A phenylalanine on a strand, close to an alanine-rich helix, marks this site on the zinc ABC transporter ATP-binding protein of Neisseria. The binder is an 89-residue minibinder facing it with helices 4 and 5. Every structure and binding outcome here comes from computation, not experiment.

Target sequence: MIRTIGRCLALAAALQNAPDFVLLEQVFAPEADIFCFAFLPVQKPFRLKCDLVYGQIISSSEHWTAAETAALEAAVNRIAEKMFQTAR

Starting binder: QLFRRFSRRARRFLRRNFGDPSAEAFFRMLFDDEEVQEIFEKHPDLIAQMLLRAAGKLRSLRKSLSEEEYEEAMQALAEDLKEVIREFP

The predicted pose of the binder on its target:
């Protein structure tokens, strides 16, 4: 359980350091941690829930086009791949 | 306690974040590993942000877990973060 939380915390830190992302809010709860970011290329917020390691919007109240979603996923995946280069 | 065998960045981080005994114990578990300290010197801002988020998670867990469950979660999180840090380039 806590092993996946460590990877998600690392991803949240990496996104906060990335120029295309701005941390808006973070919430720590026993069942999940939520990190709300703005993705600047489309200027829309998304949420990273700590039970996912790579590139997927868990919950969003904003409508995202397929192209916007693909751009977000590609950007997050590039950061995650660079960070976790030992993955197969 | 004294921060023997800790690098300068690790000691500075510990001093700035000293005050929560559970977070201090957690940070000491992480920095007791020389490999973790070496990687921390390469990625100081990233790892510091990871550790601060981990401290936030631990504060949340303390409110919902018994002391025994909390100690187990703290140790598991420390091992999780060590493994993550060792994956850094």
């Amino acid at each position: 359980m806590i092993r996946t939380i460590g990877r998600c915390l690392a991803l949240a830190a990496a996104l906060q350091n990335a120029p295309d992302f701005v941390l808006l809010e973070q919430v720590f709860a026993p069942e999940a941690d939520i990190f709300c970011f703005a993705f600047l290329p489309v200027q829309k917020p998304f949420r990273l829930k700590c039970d996912l390691v790579y590139g997927q919007i868990i919950s969003s109240s904003e409508h995202w086009t397929a192209a916007e979603t693909a751009a977000l996923e590609a950007a997050v995946n590039r950061i995650a791949e660079k960070m976790f280069q030992t993955a197969r | 306690q004294l921060f023997r065998r800790f690098s300068r960045r690790a000691r500075r981080f510990l001093r700035r974040n000293f005050g929560d005994p559970s977070a201090e114990a957690f940070f000491r578990m992480l920095f007791d590993d020389e490999e973790v300290q070496e990687i921390f010197e390469k990625h100081p801002d990233l790892i510091a942000q990871m550790l601060l988020r981990a401290a936030g998670k631990l504060r949340s867990l303390r409110k919902s877990l018994s002391e025994e469950e909390y100690e187990e979660a703290m140790q598991a999180l420390a091992e999780d973060l060590k493994e993550v840090i060792r994956e850094f380039p």

Each candidate makes replacements in the parent, the best binder so far, and is compared with it.

## Candidate 1

Q: Binder R53 lies against target A12, F28 and F35 and hydrogen-bonds to Q16, while S60 bonds to target F28's backbone. What does R53E+A54I+S60L+V84L do?

A: It is expected to hurt greatly. No reliable pose emerges, though reversing a charge beside aromatic rings and removing a hydroxyl are plausible costs.

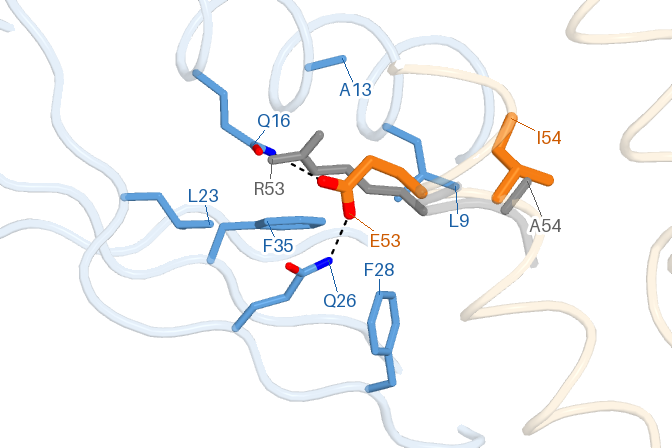
R53E+A54I near target Q16, F28 and F35, with old side chains gray, new ones orange and target residues blue. The close-ups each come from a single predicted structure, whose polar contacts are dashed; only those that persist from model to model count as bonds in the text.

## Candidate 2

Q: Binder G56 grazes target F28, D80 bonds to target G6's backbone, and loop residue F88 meets target M83. How does G56F+D80N+E83N+F88M fare?

A: A much weaker binder is expected. Its placement is uncertain, but a ring replacing glycine might crowd target F28.

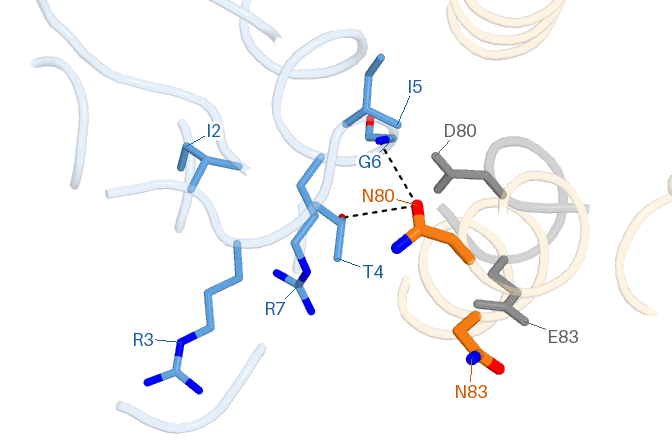
D80N+E83N near target R3, G6 and R7.

## Candidate 3

Q: Binder L46 covers target A13, A14 and M83, V84 meets target G6, R7 and F84, and E87 forms a salt bridge with target R7. What about L46V+L77R+V84A+E87D?

A: This is predicted to be very harmful, leaving no dependable pose. The shorter side chains may fall short of their partners.

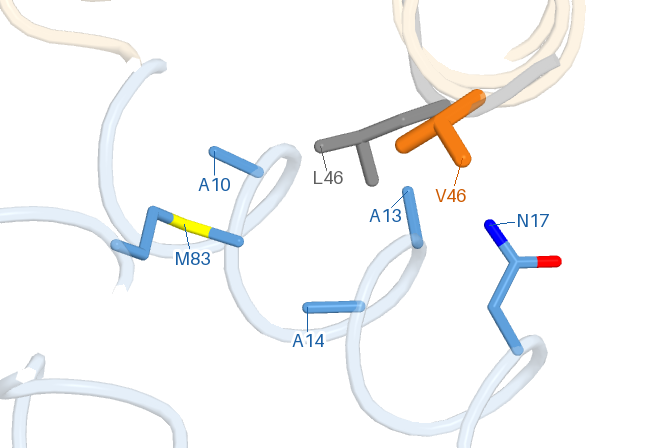
L46V, overlaid on the parent's pose, near target A13, A14 and M83.

## Candidate 4

Q: Binder E87, on helix 5, pairs with target R7. What happens with E87Q alone?

A: It is expected to hurt, and the pose becomes uncertain. Glutamine keeps the shape but loses the charge, suggesting that the salt bridge matters.

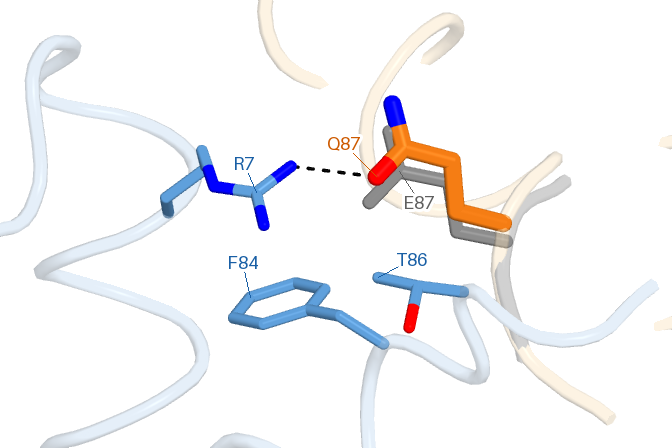
E87Q near target R7, F84 and T86.

## Candidate 5

Q: Binder R53 reaches target F28 and F35, L61 grazes target P30, L77 brushes target I5, and L81 rests on target G6. What follows from R53T+L61A+L77F+L81Y?

A: Predicted binding falls sharply, without a trustworthy pose. Threonine may leave a gap, or tyrosine may crowd the target helix.

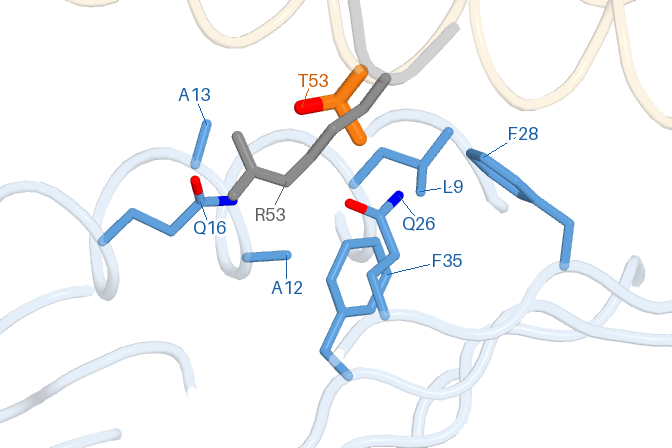
R53T near target A12, F28 and F35.

## Candidate 6

Q: Binder R53, on helix 4, touches target A12, F28 and F35 and bonds to Q16. What does R53F do?

A: It is expected to help greatly and becomes the parent. The ring contacts target A12, A13, Q16, L23 and F35, a mostly nonpolar pocket that probably suits it better than a charged group. Binder D45 gains a backbone hydrogen bond with target N17, while binder K57 and S60 lose their bonds to the target backbone.

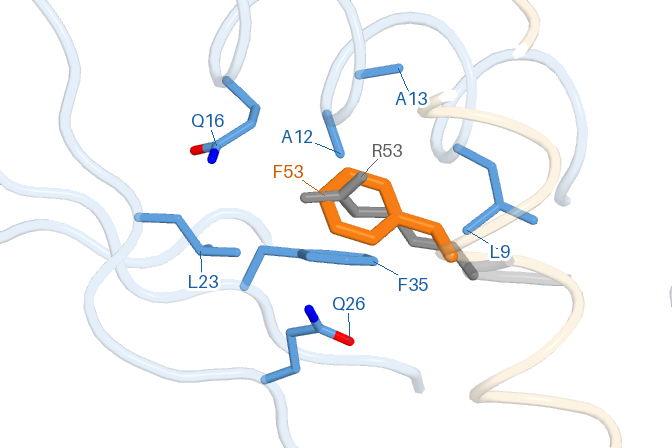
R53F among target A12, A13, Q16, L23 and F35.

## Candidate 7

Q: Binder D45 bonds to target N17, G56 and S60 adjoin target F28, and E87 pairs with target R7. How does D45H+G56P+S60H+E87W compare?

A: It is expected to be a far weaker binder, with no settled pose. Proline could distort helix 4, and tryptophan cannot form the salt bridge.

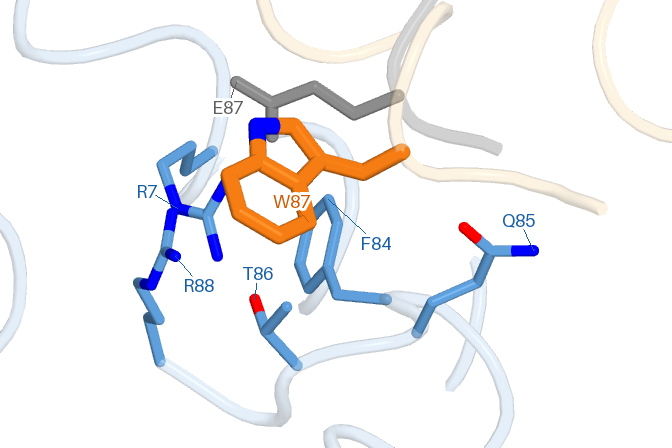
E87W, overlaid on the parent's pose, near target R7 and F84.

## Candidate 8

Q: Binder M50, on helix 4, lies over target A10 and A13. What comes of M50F?

A: The replacement is predicted to be very harmful. The ring contacts target G6, L9 and A10 but leaves A13, and binder P89 loses target Q85. A rigid ring probably fits this helix face less well than flexible methionine.

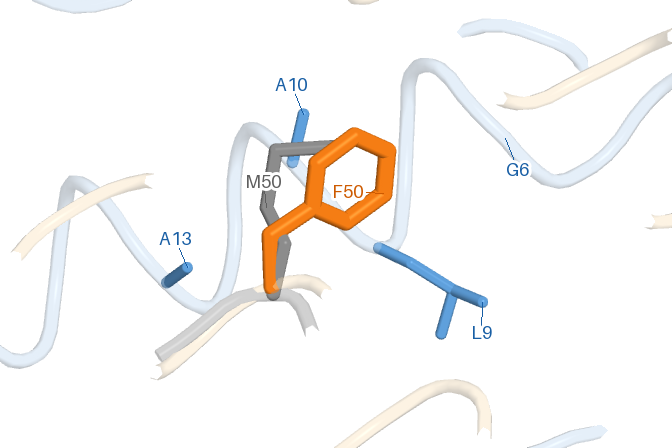
M50F near target G6, L9, A10 and A13.

## Candidate 9

Q: Binder L46 covers target A13, A14 and M83, F53 fills its pocket, D80 bonds to the backbone of target R3 and G6, and F88 meets target A10, M83 and F84. What about L46Y+F53L+D80Q+F88H?

A: These are expected to hurt badly. Y46 gains a bond to target A10's backbone, but L53 loses target Q16 and L23, Q80 loses target R3, and H88 only skims target M83. Reduced nonpolar contact may be responsible.

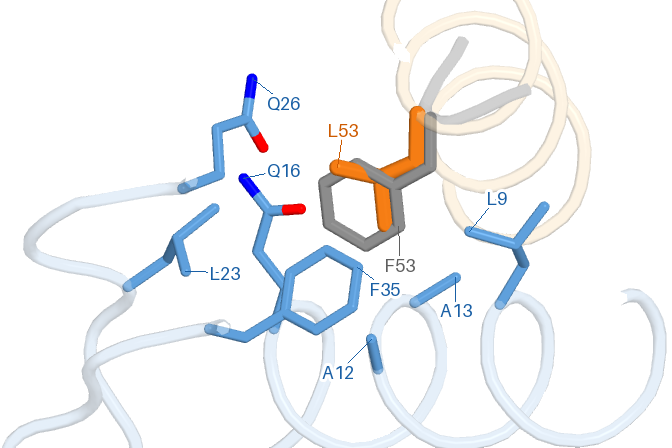
F53L near target A12, A13, L23 and F35.

## Candidate 10

Q: Binder L46 and F53 share target A13, L61 has no steady partner, and terminal P89 touches target Q85. What does L46I+F53H+L61M+P89L do?

A: A weaker binder is expected. H53 hydrogen-bonds to target Q16 and Q26 but loses A12 and L23, while L89 gains a backbone bond with target M83. The polar gains apparently do not repay the lost packing.

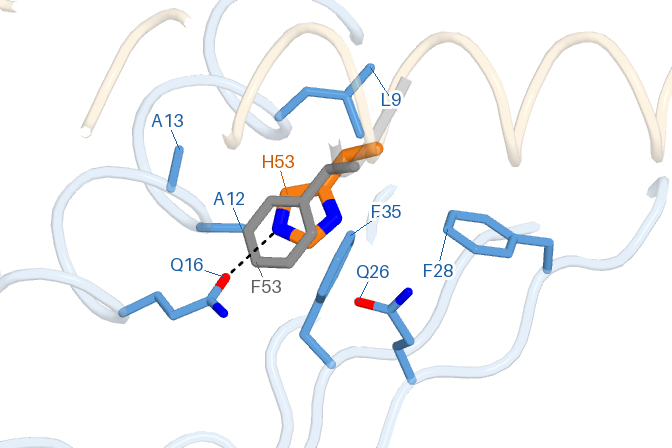
F53H near target Q16, Q26 and F35.

## Candidate 11

Q: On binder helix 5, L77 brushes target I2, I5 and L9, D80 and L81 meet target G6, and E87 pairs with target R7. How does L77F+D80Q+L81R+E87F fare?

A: It is predicted to be very harmful, and no convincing pose results. Removing two acids and adding arginine probably suits the region around target R7 poorly.

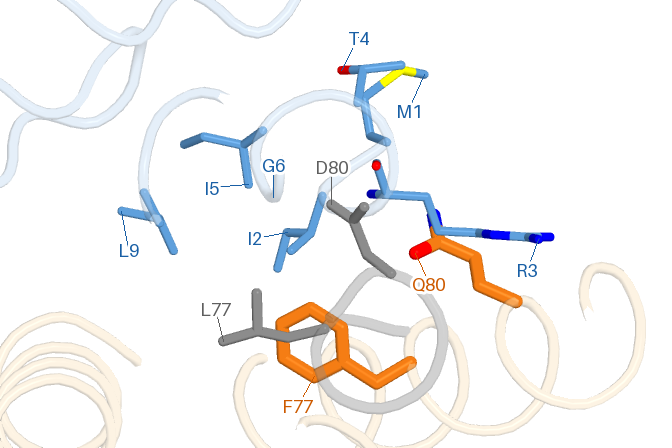
D80Q+L77F, overlaid on the parent's pose, near target I5, G6 and L9.

## Candidate 12

Q: Binder L46 and Q49 both contact target A13, A54 grazes target L9, and A73 has no steady partner. What follows from L46E+Q49E+A54V+A73V?

A: Predicted binding drops steeply. The pose is unresolved, but burying acids against target alanines would plausibly be costly.

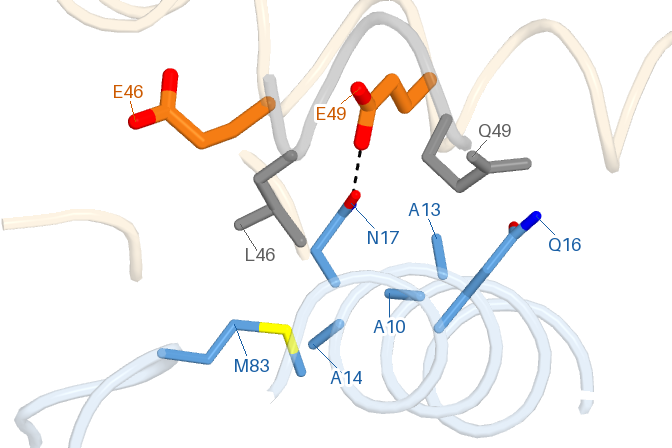
L46E+Q49E near target A13, A14 and Q16.

## Candidate 13

Q: Binder Q49 and M50 lie against target A13, S60 touches target F28, and L77 brushes target I5. What about Q49M+M50A+S60A+L77Y?

A: This is expected to hurt severely, with no reliable placement. Alanine at 50 may leave target A10 uncovered.

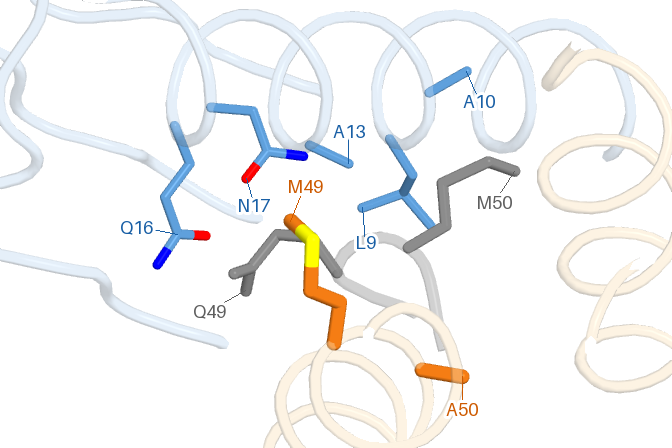
Q49M+M50A near target A10, A13 and Q16.

## Candidate 14

Q: Binder F53 contacts target A12, A13, Q16, L23 and F35. What does F53H do by itself?

A: It is predicted to be harmful. Histidine again bonds to target Q16 and Q26 while losing A12 and L23, and binder D45 loses its bond to target N17. The pocket seems to prefer a larger, nonpolar ring.

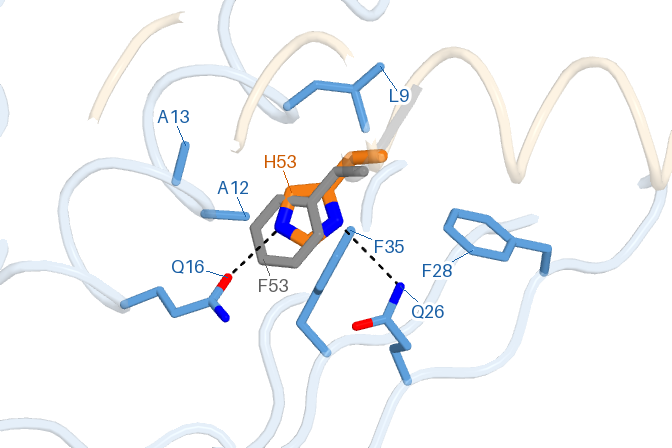
F53H near target A12, Q16, Q26 and F35.

## Candidate 15

Q: Binder Q49 meets target A13 and Q16, K57 pairs with target D33, and E87 with target R7. How does Q49M+K57R+A76L+E87K compare?

A: It is expected to be a much weaker binder. M49 keeps the same partners, and R57 retains its salt bridge and adds a bond to target A29's backbone. K87 loses target R7, making charge reversal the likeliest cause.

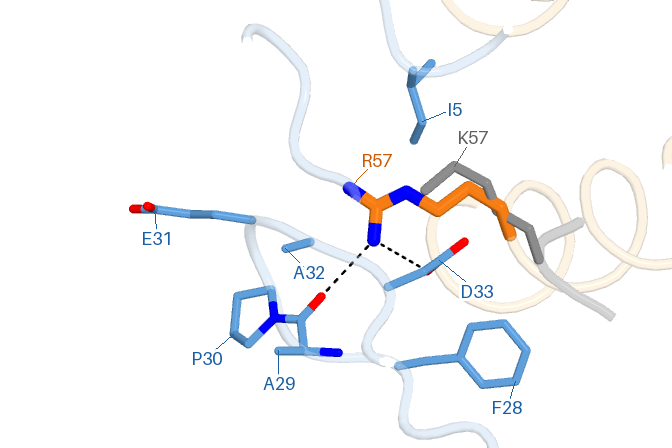
K57R near target A29, A32 and D33.

## Candidate 16

Q: Binder L46, on helix 4, covers target A13, A14 and M83. What happens with L46A?

A: The replacement is expected to hurt. Alanine only grazes target A13 and N17, so leucine's reach probably matters on this shallow surface.

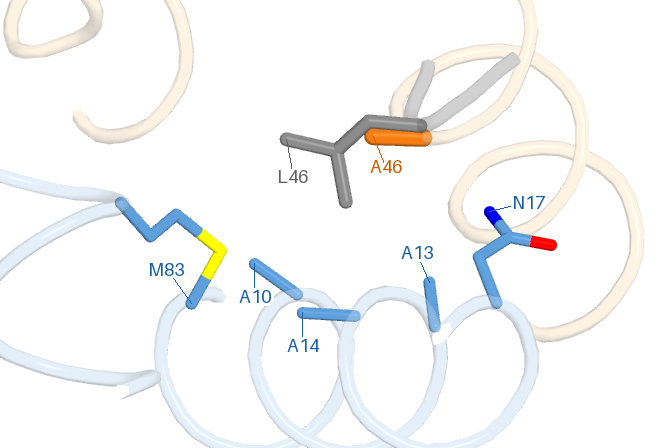
L46A near target A13, A14, N17 and M83.

## Candidate 17

Q: Binder A54 and L77 brush target L9, E87 pairs with target R7, and P89 touches target Q85. What does A54K+L77F+E87K+P89V do?

A: A large loss of binding is predicted, with no dependable pose. Lysine at 87 may repel target R7, though the other replacements could contribute.

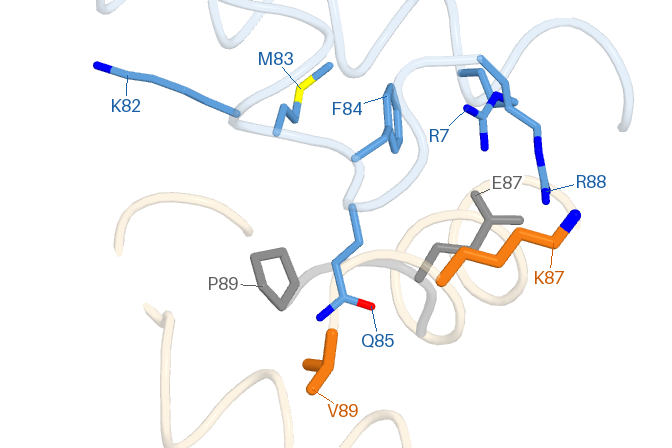
E87K+P89V, overlaid on the parent's pose, near target R7 and Q85.

## Candidate 18

Q: Binder D45 bonds to target N17, K57 pairs with target D33, L77 brushes target I2, I5 and L9, and D80 bonds to the backbone of target R3 and G6. What about D45P+K57H+L77F+D80E?

A: It is expected to help and becomes the parent. P45 keeps the backbone bond, and H57 hydrogen-bonds to target D33 while touching I5 and P30. F77 settles against target I5 and L9, and E80 bonds to the backbone of target I5 and G6. Fuller packing may explain the gain, but no replacement can be credited alone, and L77F also appears in poorly rated combinations.

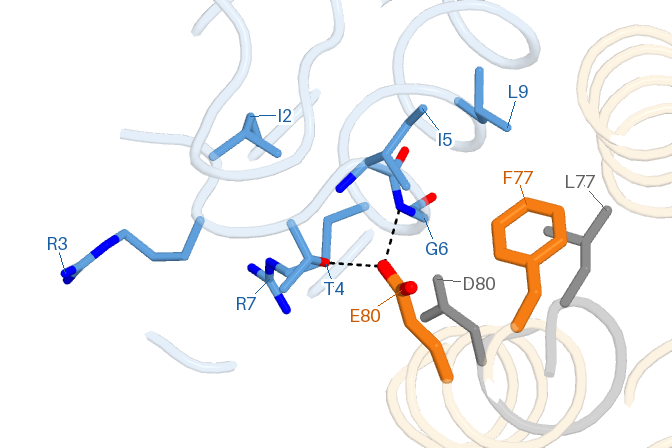
D80E+L77F near target I5, G6 and L9.

## What the target wants

The best design carries D45P+R53F+K57H+L77F+D80E and is expected to be a far stronger binder than the start, with a confidently modelled interface.

Final binder: QLFRRFSRRARRFLRRNFGDPSAEAFFRMLFDDEEVQEIFEKHPPLIAQMLLFAAGHLRSLRKSLSEEEYEEAMQAFAEELKEVIREFP

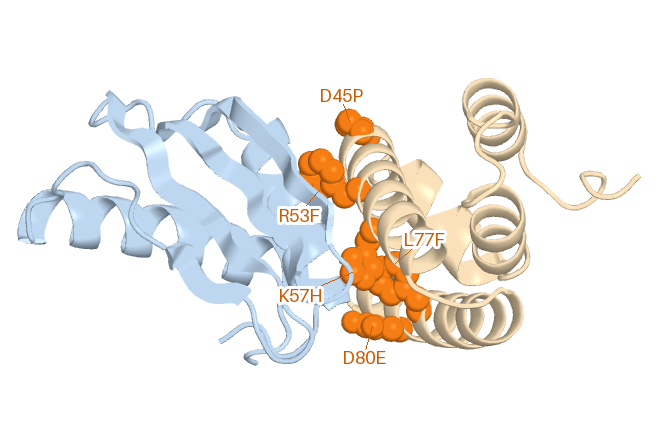
The final complex, with the target pale blue, the binder pale orange and side chains that differ from the start as orange spheres.

The predictions favor phenylalanine at binder position 53, among target A12, A13, L23, F28 and F35. Along the target's alanine-rich helix they favor leucine at binder 46 and methionine at 50, and opposite target R7 they favor glutamate at binder 87. Single replacements support each preference.

With less certainty, they favor a hydrogen-bonding partner for target D33 at binder 57, an acid at 80 facing the backbone of target I5 and G6, and nonpolar side chains at 77, 81, 84 and 88. They disfavor charged or polar groups at binder 53, shrinking 46 to alanine, phenylalanine at 50, and losing the negative charge at 87.